# Side-chain swaps in a minibinder against peptide deformylase

The target is peptide deformylase from an unclassified Candidatus Absconditabacteria bacterium.

Target sequence: MQKYIIQTGDRNPILRSKSEFVDEITPEIKTFCQDLIKLMRKHDGVGLAAPQVGKNIRIIATTQRDMKKTKEALLAETIMINPEIKEFSKDTIIGEEACISLPDILGKVKRYKSLTVEYLDIKGNKQKKKLKDFNAVIVQHEMDHLEGILFTDKLIKKNNVKKM

Starting binder: FSASSYRFLIPKNGGERFVSKDEAVELVRRAASREEAAELIERAAELYEKHGGNPAAIFVLERALLRRRQ

Structure prediction before any mutation:
Amino acid sequence: MQKYIIQTGDRNPILRSKSEFVDEITPEIKTFCQDLIKLMRKHDGVGLAAPQVGKNIRIIATTQRDMKKTKEALLAETIMINPEIKEFSKDTIIGEEACISLPDILGKVKRYKSLTVEYLDIKGNKQKKKLKDFNAVIVQHEMDHLEGILFTDKLIKKNNVKKM
Amino acid sequence: FSASSYRFLIPKNGGERFVSKDEAVELVRRAASREEAAELIERAAELYEKHGGNPAAIFVLERALLRRRQ
Repeated sequence: MQKYIIQTGDRNPILRSKSEFVDEITPEIKTFCQDLIKLMRKHDGVGLAAPQVGKNIRIIATTQRDMKKTKEALLAETIMINPEIKEFSKDTIIGEEACISLPDILGKVKRYKSLTVEYLDIKGNKQKKKLKDFNAVIVQHEMDHLEGILFTDKLIKKNNVKKM
Repeated sequence: FSASSYRFLIPKNGGERFVSKDEAVELVRRAASREEAAELIERAAELYEKHGGNPAAIFVLERALLRRRQ
């Protein structure tokens, strides 16, 4: 049984390291991806990156909301292996962000309003998605973790850091 | 990306009220039916659109809806 410790702190060297590409999707990688989704849920997250659980590999878990309106709206929880943003919109949005690795901190961040991301799924198939609004914000937030970047690095000025 | 510490704006008694995440999830769980829970979430989403706020709260409520059996 593998145990994962949530990495916290602005100066945590694991959170501040660049993550390595995943060369092979082994059974161990597949198990890790499933565990990452479970950890995201456990910590009330809508995204979680592998460095946040102590592994500097290029894997993120994200959540998307199905934009079709039904009485039972669909949430998709997506593993992205080796994600790469191919395009960004010109438009941006400003929103409050919080991070499982920086408890009790909220702040406003400017993000691109939409993007196109390419990635491998857990089966190793290449995927390409165009995401917008909060779905795009989540991916940008989680991909920053793969570069050792925290949302507190990107705060807009004026009352950006608040204790919760 | 965390949603655990956000205050949730929900419809209540003809108005709107801020509640904790746990309270909001419980309202979804205690709704008389899945249809009523989905309606609660839809109205909460409308309030977020109208007043602004962090949409992560809505994702958390939709996760709670998915866990309902009925």

All complexes here are modelled, and the binding outcomes drawn from them are predictions, not measurements.

## Round 1

The pair p.Phe1Met/p.Lys21Asp is predicted to be harmful. The binder's N-terminal Met1 keeps the backbone hydrogen bonds to target Val46, Gly47 and Glu142, and extends its packing to Val137 and Ile138. In helix 1, however, a salt bridge to target Asp44 becomes a meeting of like charges, the likelier cause.

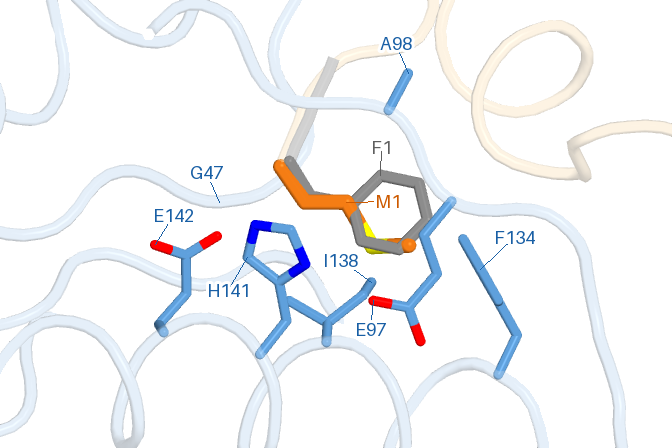
p.Phe1Met near target Phe134 and His141, with the old side chain gray, the new one orange and target residues blue. Dashes in these pictures mark polar contacts in a single prediction; only those that persist from model to model count as bonds in the text.

## Round 2

Combining p.Ala56Glu/p.Arg63Lys in helix 3 is predicted to be harmful, and no reliable binding mode emerges. Binder Ala56 lies against target Val46 and Phe134, unpromising surroundings for a carboxylate. Lysine keeps Arg63's charge but may not reach both target Glu77 and the Gly45 backbone.

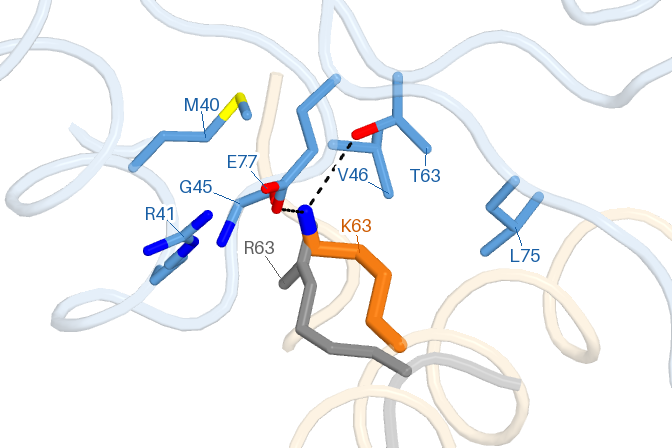
p.Arg63Lys near target Arg41, Gly45 and Glu77.

## Round 3

Predicted to be very harmful, p.Ser2His/p.Glu62Arg/p.Arg63Tyr leaves the binder's placement uncertain. Histidine may crowd target Ala98, Cys99 and Ile100, where serine fits. The other swaps remove the charge pairing with target Arg65 and Glu77, so blame cannot be apportioned.

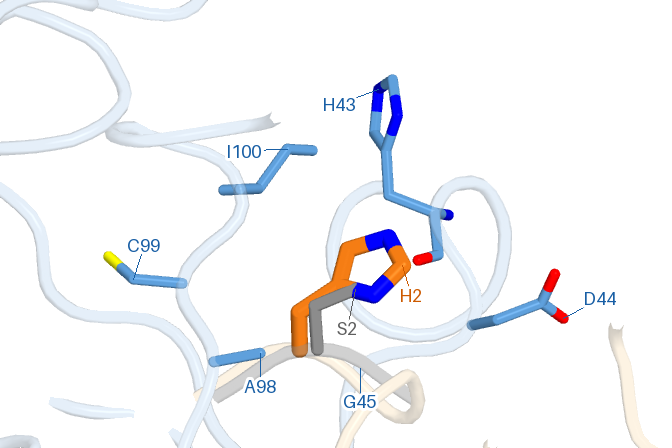
p.Ser2His near target Ala98, Cys99 and Ile100.

## Round 4

The set p.Phe1Leu/p.Asn54Lys/p.Glu62Leu is predicted to be very harmful, with no dependable complex to inspect. It puts three interactions at risk: Phe1's packing against target Phe134 and His141, loop residue Asn54's hydrogen bond to the target Glu96 backbone, and the salt bridge to target Arg65.

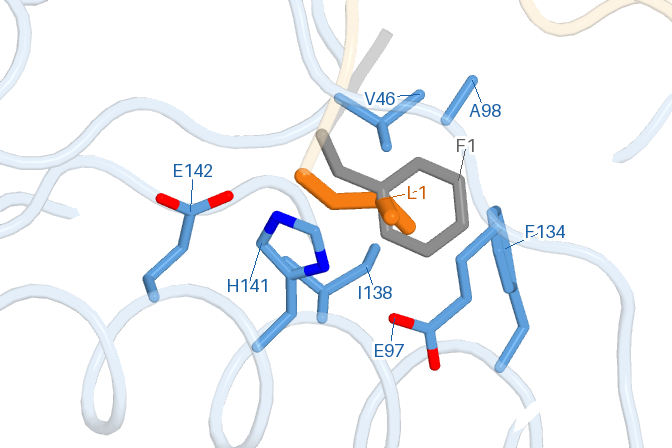
p.Phe1Leu near target Val46, Phe134 and His141.

## Round 5

With p.Ala3Ile/p.Glu62Lys/p.Arg63Gln, the predicted effect is again very harmful and the docking unresolved. Isoleucine adds bulk where the binder's backbone bonds to target Asp44. Lysine brings positive charge toward target Arg65, and glutamine cannot form a salt bridge with target Glu77.

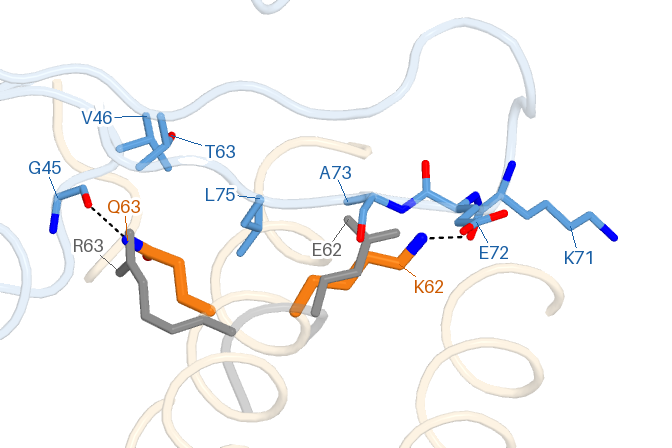
p.Arg63Gln and p.Glu62Lys near target Gly45, Ala73 and Leu75.

## Round 6

Introducing p.Arg34Tyr/p.Glu62Tyr/p.Arg63His is predicted to be harmful. Tyr34 in helix 2 only grazes the target, while Tyr62 and His63 both rest on target Leu75. Salt bridges to target Glu72, Arg65 and Glu77 disappear, along with the bond to Gly45, and ring packing apparently cannot compensate.

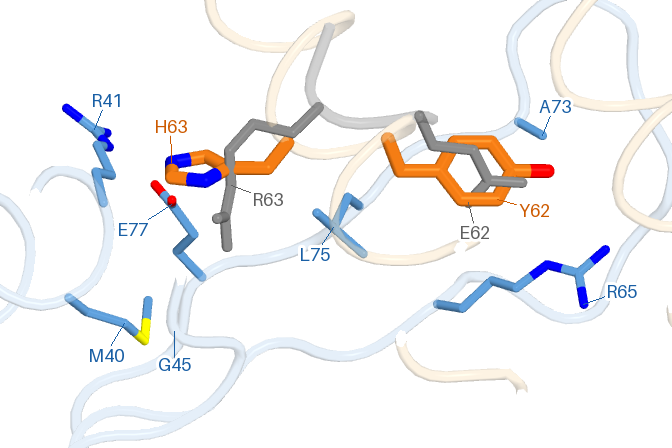
p.Arg63His and p.Glu62Tyr near target Arg65, Leu75 and Glu77.

## Round 7

Alone, p.Ala56Val is predicted to be harmless. Valine touches target Val46 and Phe134 just as alanine does, suggesting room for a slightly larger nonpolar group but little reward. The starting binder remains the working design.

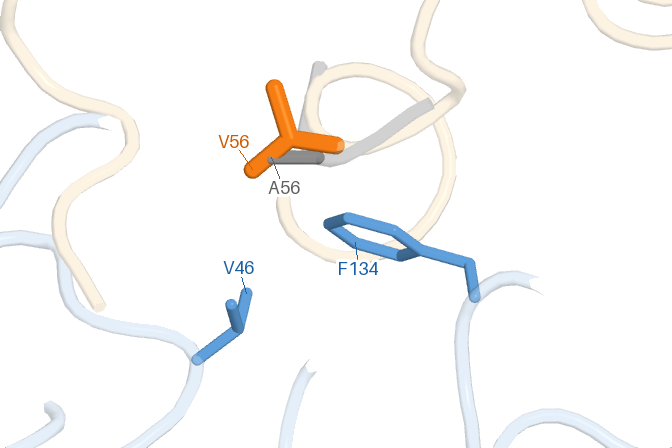
p.Ala56Val beside target Val46 and Phe134.

## Round 8

The pair p.Asn54His/p.Phe59Tyr is predicted to be helpful and enters the working design. Binder His54 keeps the bond to the target Glu96 backbone and adds packing on Glu96 and Phe134. In helix 3, Tyr59 retains most of phenylalanine's contacts, including target Val46, Phe134 and Ile138, and gains a hydrogen bond to Asn135. Either swap could account for the gain.

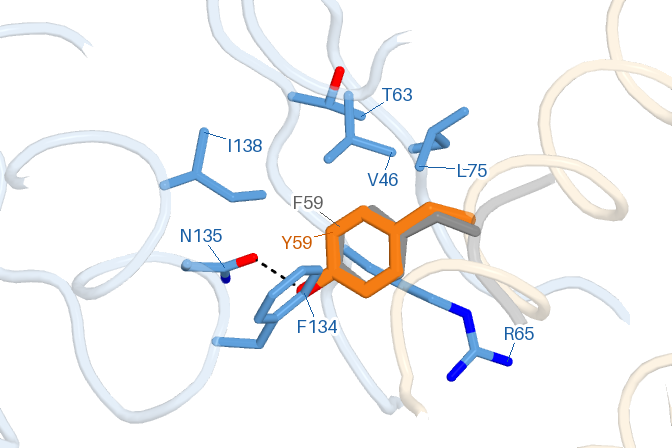
p.Phe59Tyr among target Val46, Phe134, Asn135 and Ile138.

## Round 9

Together, p.Phe1Met/p.Ala3Pro/p.His54Asn are predicted to be helpful, and all are carried forward. Met1 reproduces phenylalanine's contacts, which supports blaming Asp21 in round 1. Pro3 gives up the backbone bond to target Asp44 but may stiffen the loop, where binder Ser2 loses packing and Ser4 gains a hydrogen bond to target Glu96. The restored Asn54 still touches Glu96. No swap can be credited individually.

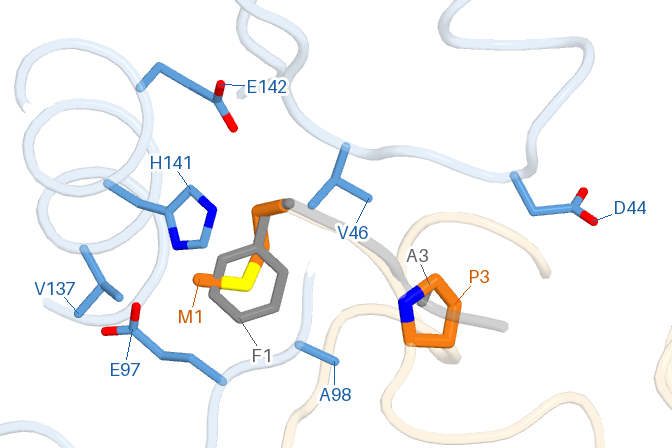
p.Phe1Met and p.Ala3Pro near target Asp44, Val46 and His141.

## Round 10

The combination p.Pro3Leu/p.Ala38Arg/p.Tyr59Met is predicted to be very harmful. Arg38 in helix 2 gains a salt bridge to target Glu72, and Leu3 makes only glancing contact. Met59 preserves much of the packing but loses the bond to target Asn135, while binder Ser4 and Asn54 lose contacts with target Glu96. These losses plausibly outweigh the new charge pair.

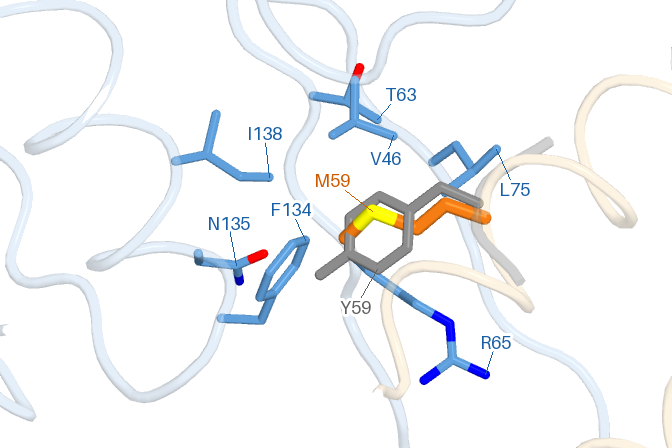
p.Tyr59Met near target Phe134, Asn135 and Ile138.

## Round 11

By itself, p.Ile58Trp is predicted to be very harmful. Old and new side chains both lean from helix 3 onto target Arg65. Binder Ser4 loses its bond to target Glu96, so the large ring may shift the binder, though the contacts hardly explain so great a penalty.

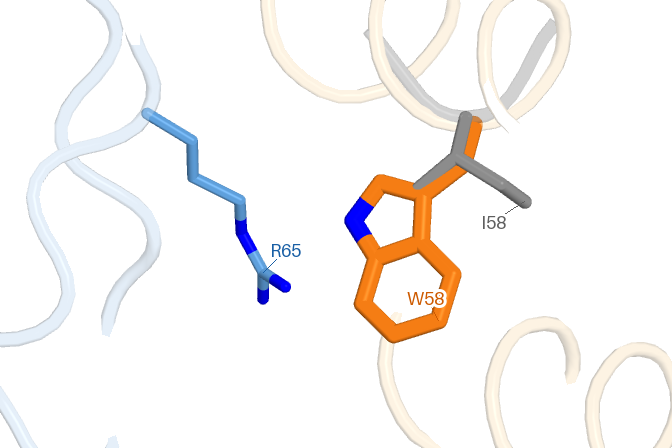
p.Ile58Trp beside target Arg65.

## Round 12

The single swap p.Met1Arg is predicted to be very harmful. Arginine holds no lasting contact where methionine nestles among target Val46, Glu97, Phe134 and His141. Binder Ser2 and Ser4 also lose their bonds to target Ala98 and Glu96. A long, charged side chain seems to unseat the whole N-terminus.

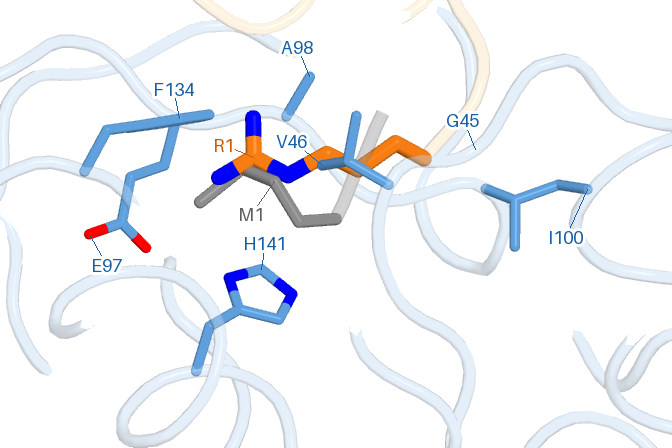
p.Met1Arg near target Val46, Glu97, Phe134 and His141.

## Round 13

Predictions make p.Ile58Tyr/p.Glu62Trp very harmful, with no convincing bound arrangement. Both original residues pack on target Arg65, and Glu62 also pairs with its charge. Two large rings a helical turn apart may crowd that arginine.

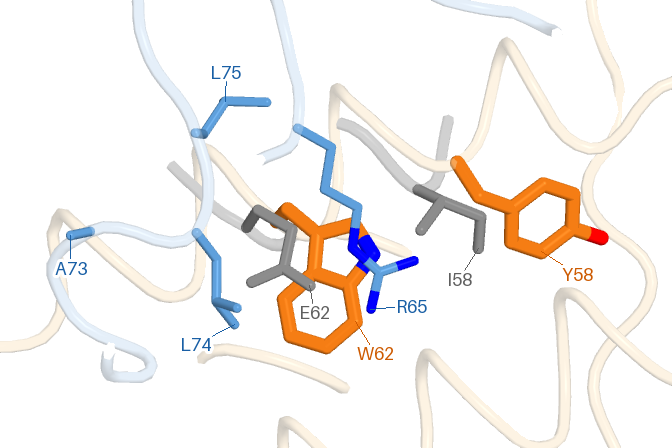
p.Glu62Trp and p.Ile58Tyr near target Arg65 and Leu75.

## Round 14

The swap p.Glu62Gln is predicted to be helpful and joins the working design. Glutamine trades the salt bridge with target Arg65 for a hydrogen bond, keeps the packing on Leu75 and bonds to the Ala73 backbone. Unlike a carboxylate, its amide can donate as well as accept hydrogen bonds, which probably suits this spot better than charge does.

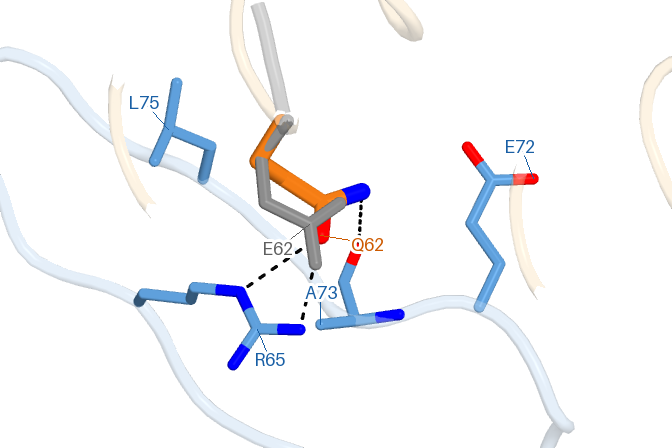
p.Glu62Gln between target Arg65, Ala73 and Leu75.

## Round 15

The trio p.Pro55Val/p.Ile58Val/p.Arg67Leu is predicted to be harmful. Loop residue Val55 adds contacts, including a backbone bond to target Glu96, Val58 still touches target Arg65, and Leu67 removes a like charge near target Arg41. However, binder Asn54 loses its bond to Glu96, and Met1 leaves target Phe134. Losing proline's rigidity may contribute, but the cause is not isolated.

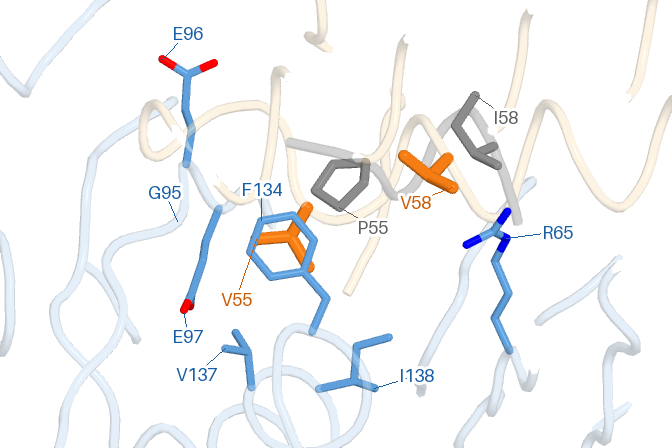
p.Pro55Val and p.Ile58Val near target Arg65, Glu96 and Phe134.

## Round 16

For p.Ile41Met, the prediction is very harmful. This helix 2 position only brushes target Arg65 with either side chain, and neighbouring binder Glu42 loses its packing on target Met67. The contacts leave the size of the effect unexplained, although the binder's own packing may be disturbed.

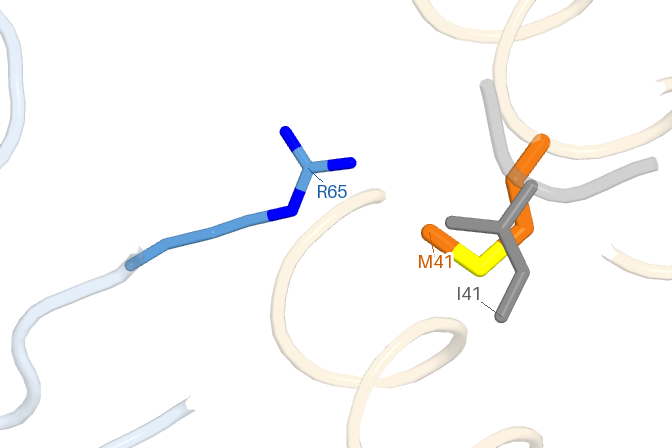
p.Ile41Met near target Arg65.

## The final design

The best design comes from round 14. It carries p.Phe1Met/p.Ala3Pro/p.Phe59Tyr/p.Glu62Gln and is predicted to bind far better than the starting binder, with a confidently modelled interface.

Final binder: MSPSSYRFLIPKNGGERFVSKDEAVELVRRAASREEAAELIERAAELYEKHGGNPAAIYVLQRALLRRRQ

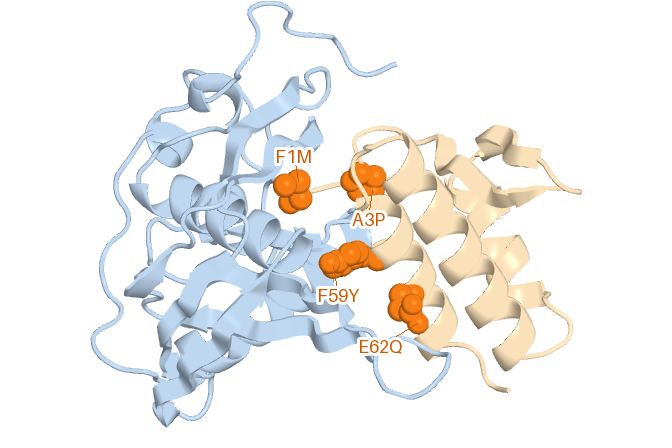
The final complex, with the target pale blue, the binder pale orange and side chains that differ from the start as orange spheres.

## What the target wants

The predictions favor a binder held by its N-terminus and helix 3. Position 1 suits methionine or phenylalanine against target Phe134 and His141, with its backbone bonded to Val46, Gly47 and Glu142. The favored loop continues with Ser2, Pro3 and Ser4, the last joining Asn54 in bonding to target Glu96.

In helix 3, the models favor a small nonpolar residue at 56, isoleucine at 58, tyrosine at 59 to reach target Asn135, and glutamine at 62 to bridge target Arg65 and Ala73. Binder Lys21, Arg34 and Arg63 appear worth keeping opposite target Asp44, Glu72 and Glu77, although they are changed only in combinations.

The clearest swaps to avoid, each tested alone, are arginine at 1, tryptophan at 58 and methionine at 41. On less direct evidence, the predictions also disfavor acids at 21 or 56, and positive or bulky hydrophobic side chains at 62.